Biochemist: A phenylalanine sits in a target loop, amid helices rich in charged residues. Which proteins are we looking at?

The target, a Clostridium DUF1877 family protein: MNFYIGNSIEQLNVDDKNVELDDEMMEYLYSIKEKIPFVAFFTIDPYSDMVVEKNEISDIISMCDYVVKKQRLNDYDESEDIILAIRELNSLCQNALKQSKKIIVIGD

The starting nanobody: QVQLVESGGGLVQAGGSLRLSCAASGSISSRTAMGWYRQAPGKQRELVAAISYSGFIKYADSVKGRFTISRDNAKNTVYLQMNSLKPGDTAVYYCNLVDLTADDAYDYWGQGTQVTVSS

The two are predicted to dock like this:
């Protein structure tokens, strides 16, 4: 899945800055899904294109922050690439809110 | 510090209803999720329902369609409406709050309230 800042799929340039969540990252997040109390991310269909609204963006930021903070507390042996991707998604989402824009998800 | 005060537990016959409440004292940010866990004797504590400050909700499969979680952000209170109760719902129910403003995503727990469903 690729995450972009923008308000509509129709106006999206796929060459714009984006965050990609690959299969490994998606498998990881779904493997710990039952432990995560911030669940808006898991309503995104990884095989479709959609618009993520501002309240959903806020919940995704909370999920990203929760996962990173719980990793530090529980000494999880997570790859640096997975943690980096979570931090990049968090930053993209925060920037979207700062710009008063939404997130566009382009599925696989 | 945050303290969680639960109320609403008790004894009820199967098919009956109970409503649990949990009020958080202290300063609560928008960076929180609240929820309910339960633990029956000899079993592990399990999630029942959780709700984020933004209103996104998660239920355990065993309670979907019977239980409803809601949150009043102005009162820092979470509610669990439990309908169509079954003897298998008998457990101590614990309120939980996760606060992301702390570096450690700190978990707060209530003291627990007993729910007993008789057949």
């Amino acid at each position: 899945m690729n995450f972009y800042i923008g308000n509509s799929i129709e106006q999206l340039n796929v060459d714009d800055k984006n965050v990609e969540l690959d299969d490994e990252m998606m498998e990881y997040l779904y493997s710990i899904k039952e432990k995560i109390p911030f669940v808006a991310f898991f309503t995104i269909d990884p095989y479709s294109d959609m618009v993520v609204e501002k309240n959903e963006i806020s919940d995704i930021i909370s999920m990203c922050d929760y996962v990173v903070k719980k990793q530090r507390l529980n000494d999880y042996d997570e790859s640096e690439d997975i943690i980096l991707a979570i931090r990049e998604l968090n930053s993209l989402c925060q920037n979207a809110l700062k710009q008063s824009k939404k997130i566009i998800v382009i599925g696989d | 510090q945050v303290q969680l005060v639960e109320s609403g537990g008790g004894l009820v016959q199967a098919g009956g209803s109970l409503r649990l409440s949990c009020a958080a004292s202290g300063s609560i940010s928008s960076r929180t999720a609240m929820g309910w866990y339960r633990q029956a004797p000899g079993k592990q504590r399990e999630l029942v329902a959780a709700i984020s400050y933004s209103g996104f909700i998660k239920y355990a499969d065993s309670v979907k369609g019977r239980f409803t979680i809601s949150r009043d952000n102005a009162k820092n209170t979470v509610y669990l409406q439990m309908n169509s109760l079954k003897p298998g719902d008998t457990a101590v129910y614990y309120c939980n709050l996760v606060d992301l403003t702390a570096d450690d995503a700190y978990d707060y727990w209530g003291q627990g309230t007993q729910v007993t469903v008789s057949s």

Structural biologist: That residue is the target's Phe38, numbering each chain sequentially rather than by an antibody scheme. The nanobody's three binding loops, CDR1 to CDR3, cover it and the nearby helices. All structures and binding outcomes here come from computation, not measurement.

Biochemist: With the starting nanobody as the reference, what comes of Ser52 to Leu in CDR2, plus Thr101 to Phe and Asp104 to His in CDR3?

Structural biologist: That variant is expected to be a much weaker binder, and it has no reliable docked structure. Ser52 normally rests against the target's Phe38 and hydrogen-bonds to its Asp59, a bond leucine cannot make. The other two positions only graze the target, but the three effects cannot be separated.

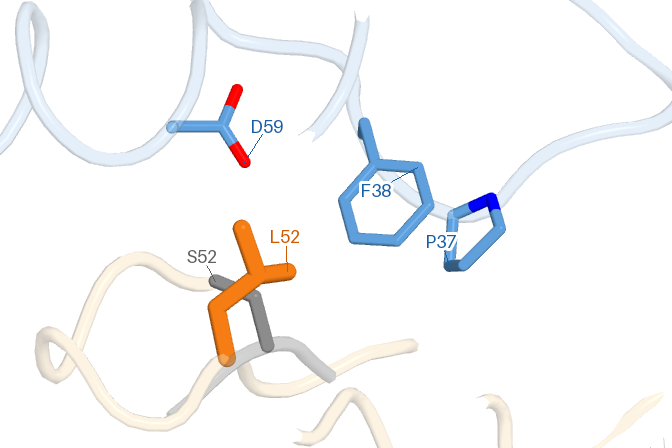
Ser52 to Leu near target Pro37, Phe38 and Asp59, with the old side chain gray, the new one orange and target residues blue. Only one of the repeated predictions is pictured each time, with dashes for its possible hydrogen bonds; the text goes by what most predictions agree on, which may be fewer bonds.

Biochemist: What about Ser54 to Tyr, in CDR2?

Structural biologist: This is expected to be a stronger binder, and it becomes the reference. Serine hardly reaches the target's Asn55, Ser58 and Asp59, whereas tyrosine packs against the first two. Its broad ring probably covers helix surface that serine leaves open.

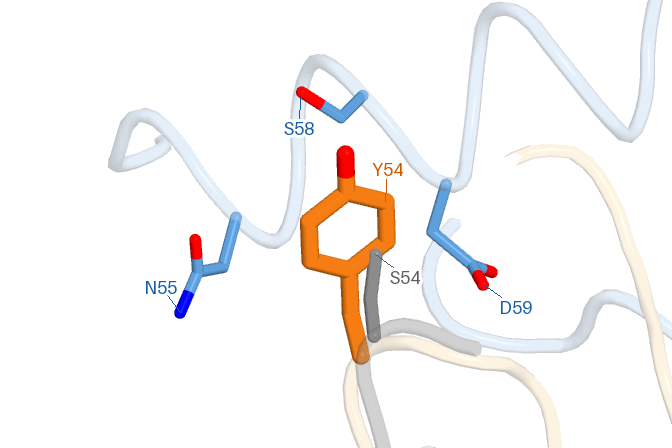
Ser54 to Tyr beside target Asn55, Ser58 and Asp59.

Biochemist: And Thr32 to Met, in CDR1?

Structural biologist: The prediction is a weaker binder. Either side chain just brushes the target's Phe38. The binder's Ser30 gains a backbone hydrogen bond to target Ser62, but its Ser52 loses packing against Phe38, so the longer side chain may disturb neighbouring loops.

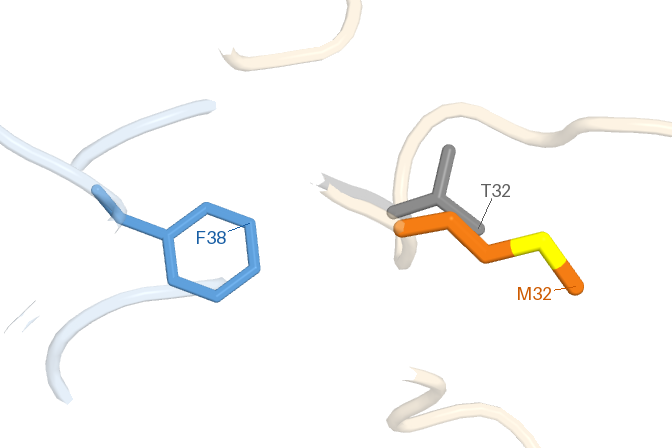
Thr32 to Met near target Phe38.

Biochemist: How does Ser52 to Asn fare?

Structural biologist: A much weaker binder is expected, with no dependable placement on the target. Asparagine can still form hydrogen bonds, so polarity alone seems insufficient. The space between the target's Phe38 and Asp59 probably suits only something as compact as serine.

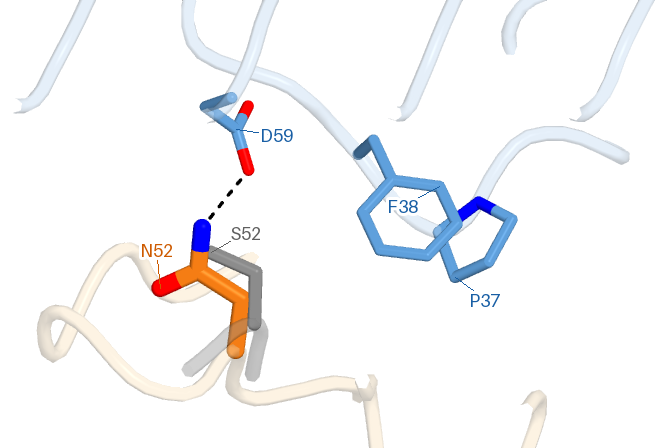
Ser52 to Asn among target Pro37, Phe38 and Asp59.

Biochemist: Suppose we take Thr32 to Leu.

Structural biologist: It is expected to be a far weaker binder. Leucine, like threonine, only skims the target's Phe38, so the contacts don't explain the drop. Together with methionine, it suggests that bulk is unwelcome here.

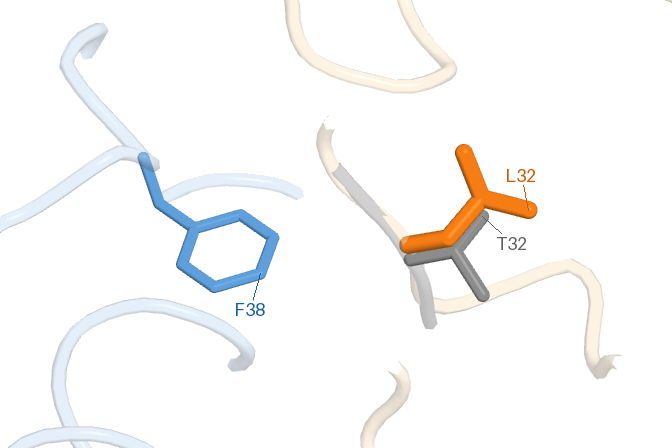
Thr32 to Leu near target Phe38.

Biochemist: What happens with Arg31 to Gln, in CDR1?

Structural biologist: Predicted binding is about the same, so arginine stays. It forms a salt bridge with the target's Asp65 but also lies near the positive Lys69. Glutamine touches that helix only lightly and sheds both attraction and repulsion, which may cancel.

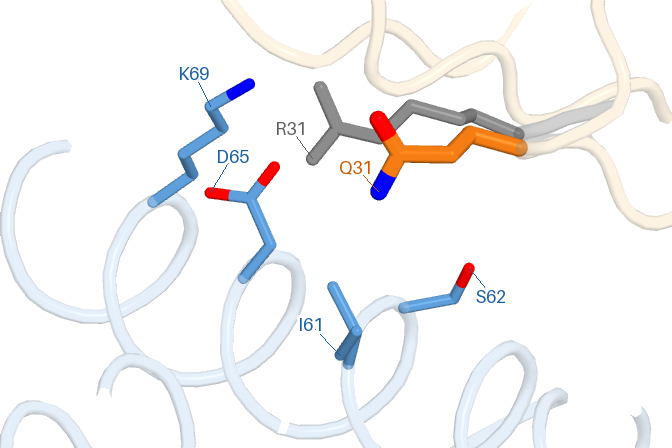
Arg31 to Gln beside target Ile61, Ser62, Asp65 and Lys69.

Biochemist: Take Lys58 to Ile in CDR2, with Val98 to Glu and Asp103 to Gln in CDR3.

Structural biologist: Together they are expected to give a much weaker binder. Lys58 hydrogen-bonds to the backbone of the target's Lys33, Glu34 and Ile36, while isoleucine keeps only the packing against Glu34 and Val39. Glu98 still lies against target Tyr66 and adds a salt bridge to Lys70, and Gln103 gains a backbone hydrogen bond to Lys69. Losing the lysine's bonds may outweigh those gains, though placing a charge against an aromatic ring could also cost.

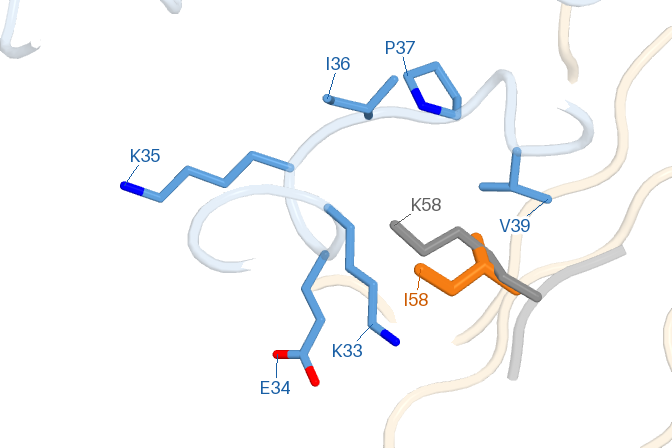
Lys58 to Ile along target Lys33 through Pro37, and Val39.

Biochemist: How about Tyr54 to Thr and Phe56 to Val in CDR2, with Leu100 to Arg in CDR3?

Structural biologist: This combination is predicted to be a far weaker binder and yields no trustworthy complex. It removes the ring at 54 and the Phe56 ring that covers the target's Ala40, Asn55, Glu56 and Asp59. It also puts a charge where Leu100 nestles against target Phe38, Ser62 and Tyr66. Any of these could be responsible.

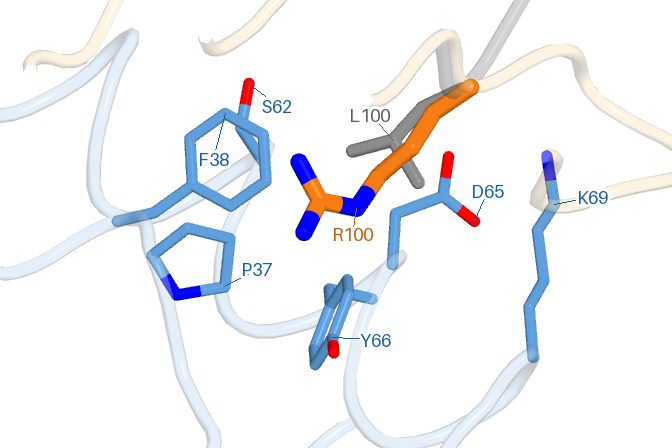
Leu100 to Arg, overlaid on the earlier design's pose, near target Phe38, Ser62, Tyr66 and Lys69.

Biochemist: And Asp107 to Gln, in CDR3?

Structural biologist: It is expected to be neither a stronger nor a weaker binder, and the reference stands. The salt bridge to the target's Lys70 goes, as does the packing of the binder's Ala105 against that lysine. Perhaps water competes for this charge pair, leaving it little net value.

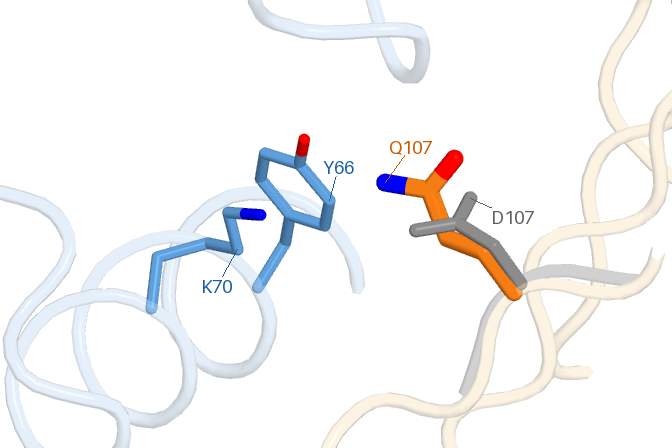
Asp107 to Gln near target Tyr66 and Lys70.

Biochemist: What of Ala33 to Trp in CDR1, Ser52 to Trp and Leu100 to Phe?

Structural biologist: The expectation is a much weaker binder, with no credible binding arrangement. All three original side chains pack against the target's Phe38, and Ala33 also meets its Pro37. Three added aromatic side chains probably overcrowd that loop, though no single change can be blamed.

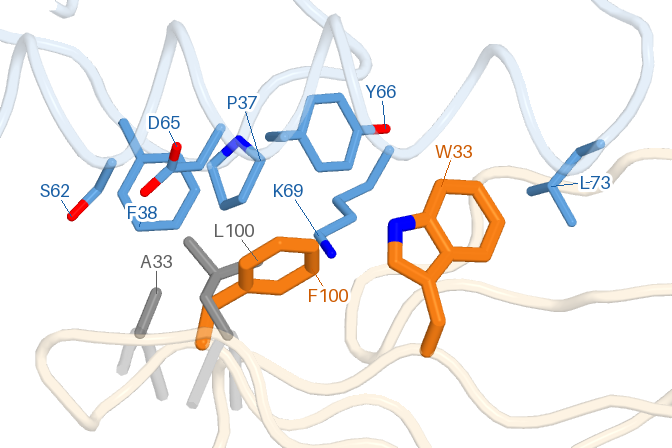
Leu100 to Phe and Ala33 to Trp around target Pro37, Phe38 and Tyr66.

Biochemist: What does Tyr54 to Arg do?

Structural biologist: It is expected to make a far weaker binder, whose position on the target is uncertain. Tyrosine's packing against the target's Asn55 and Ser58 evidently needs more than length. Even with acidic Asp59 nearby, a flexible, charged chain seems a poor substitute for a flat ring.

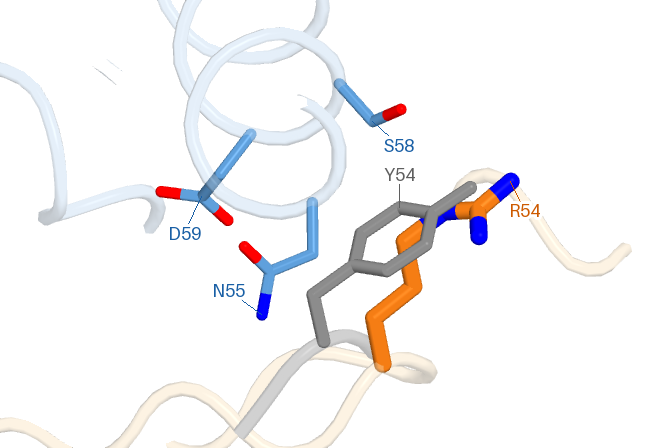
Tyr54 to Arg beside target Asn55, Ser58 and Asp59.

Biochemist: And Ala102 to Trp, in CDR3?

Structural biologist: Predicted strength is essentially unchanged, so the change is not kept. Alanine's backbone hydrogen bond to the target's Lys69 gives way to a glancing contact. The binder's Leu100 also loses its backbone bond to that lysine, while Thr101 gains one, suggesting that the loop simply readjusts.

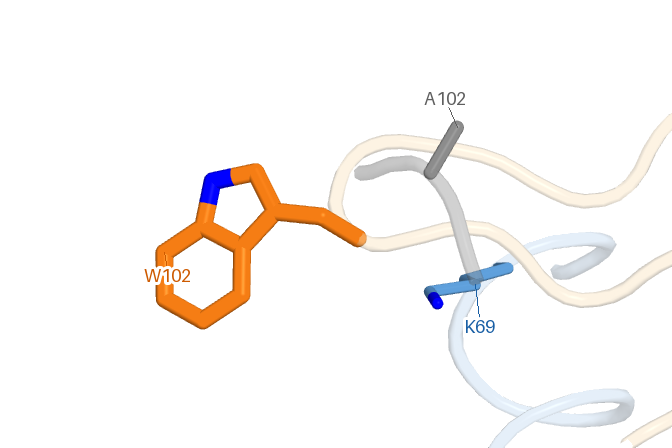
Ala102 to Trp near target Lys69.

Biochemist: How does Thr32 to Ser turn out?

Structural biologist: This variant is expected to be a stronger binder and takes over as the reference. Serine still scarcely meets the target's Phe38, but the binder's Leu100 gains packing against target Asp65, while Ala105 loses it against Lys70. Dropping a methyl group may let the loops settle better, consistent with the results for larger residues here.

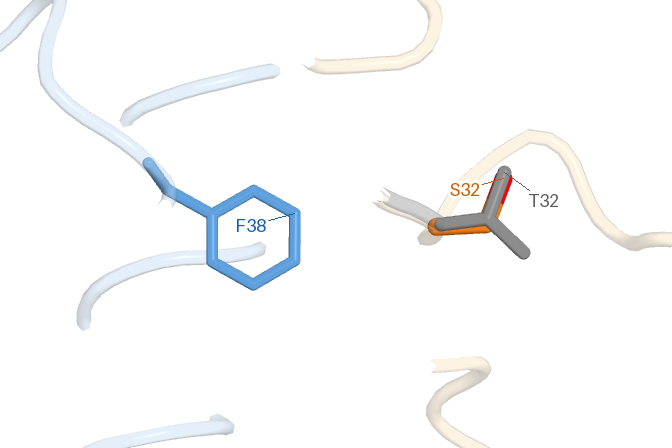
Thr32 to Ser near target Phe38.

Biochemist: Consider Arg31 to Tyr, Ser52 to Trp and, in CDR3, Ala105 to Tyr.

Structural biologist: A much weaker binder is predicted, without a convincing docked structure. The changes remove the salt bridge to the target's Asp65 and the side-chain hydrogen bond to its Asp59, and enlarge a residue lying against its Lys69. Trp52 is a suspect, since even asparagine is poorly tolerated there.

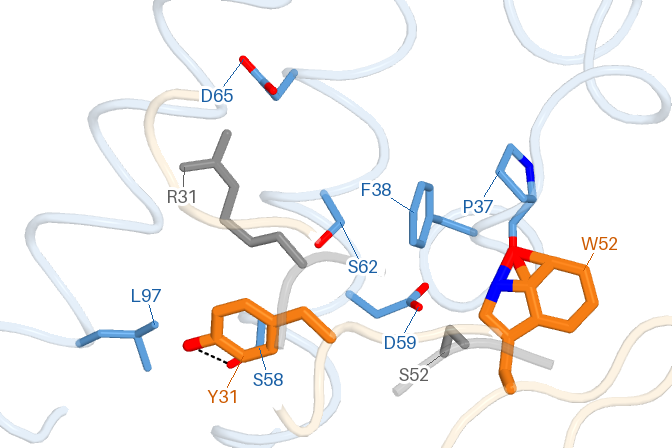
Arg31 to Tyr and Ser52 to Trp near target Phe38, Asp59, Ser62 and Asp65.

Biochemist: And Arg31 to Tyr alone?

Structural biologist: That is expected to be a weaker binder, though less severely so than the triple change. Tyrosine trades the salt bridge with target Asp65 for packing against Ile61. Glutamine gives up that bridge without penalty, so the rigid ring's fit is the likelier problem.

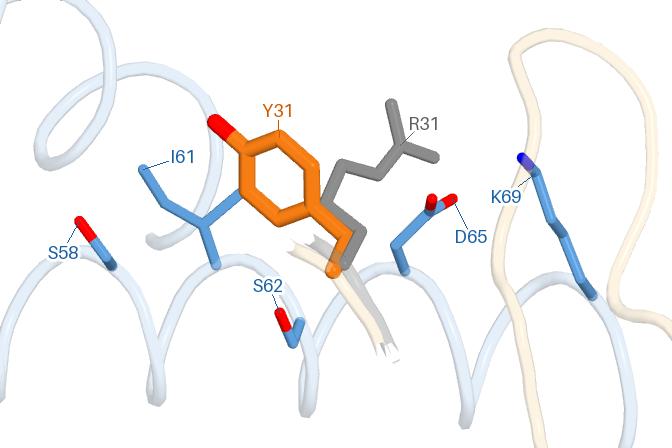
Arg31 to Tyr beside target Ile61, Asp65 and Lys69.

Biochemist: What about Ala50 to Ile in CDR2, with Asp99 to Leu and Ala102 to Trp in CDR3?

Structural biologist: These are expected to give a stronger binder, which becomes the reference. Ile50 packs against the target's Pro37, which alanine hardly reaches, although the binder's Ala33 loses its packing there and Ala105 loses its packing against Lys69. Position 99 has no consistent target contact either way, and Trp102 only grazes Lys69. Better nonpolar cover for the proline is a plausible explanation, but no variant isolates it.

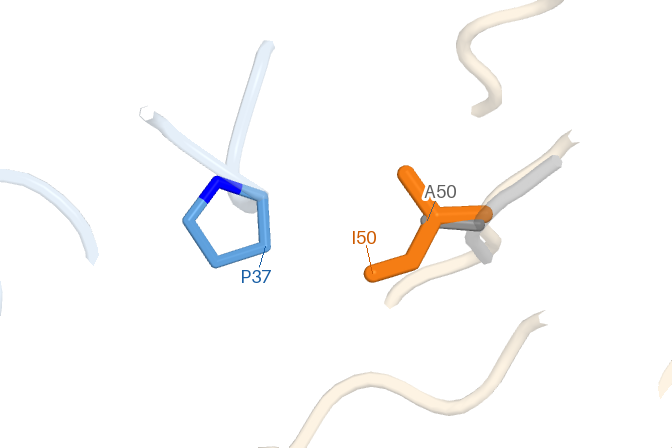
Ala50 to Ile beside target Pro37.

Biochemist: Which design comes out best overall?

Structural biologist: The one carrying Thr32 to Ser, Ala50 to Ile, Ser54 to Tyr, Asp99 to Leu and Ala102 to Trp. It is expected to be a much stronger binder than the starting nanobody, and its interface is predicted with confidence.

Its sequence: QVQLVESGGGLVQAGGSLRLSCAASGSISSRSAMGWYRQAPGKQRELVAIISYYGFIKYADSVKGRFTISRDNAKNTVYLQMNSLKPGDTAVYYCNLVLLTWDDAYDYWGQGTQVTVSS

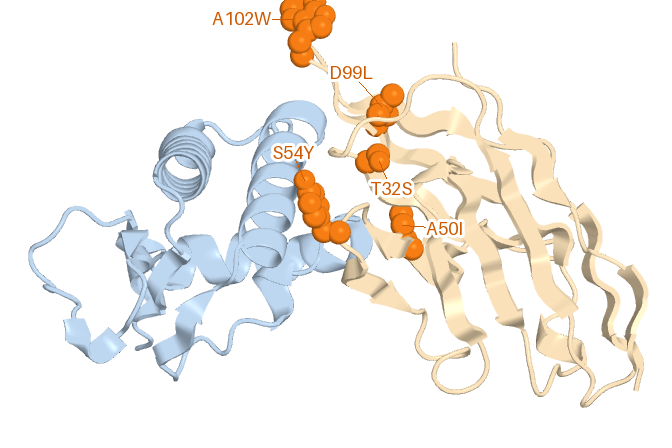
The whole final complex, with the target pale blue, the binder pale orange and side chains that differ from the start as orange spheres.

Biochemist: So what does this target want from a binder?

Structural biologist: The predictions favor a snug, largely nonpolar fit around its Pro37, Phe38 and Tyr66, supplied by the binder's Ala33, Ile50, Val98 and Leu100. They favor small serines at binder positions 32 and 52, the latter bonding to target Asp59, and aromatic rings at 54 and 56 against the helix bearing target Asn55. The binder's Lys58 supplies hydrogen bonds to the target backbone. Support for positions 33, 50, 56, 58, 98 and 100 comes only from contacts and combined changes.

The salt bridges from binder positions 31 and 107 appear individually dispensable, and position 102 tolerates bulk. The things to avoid in the binder are larger side chains at 32 or 52, arginine at 54, tyrosine at 31, and probably several large rings crowded around the target's Phe38.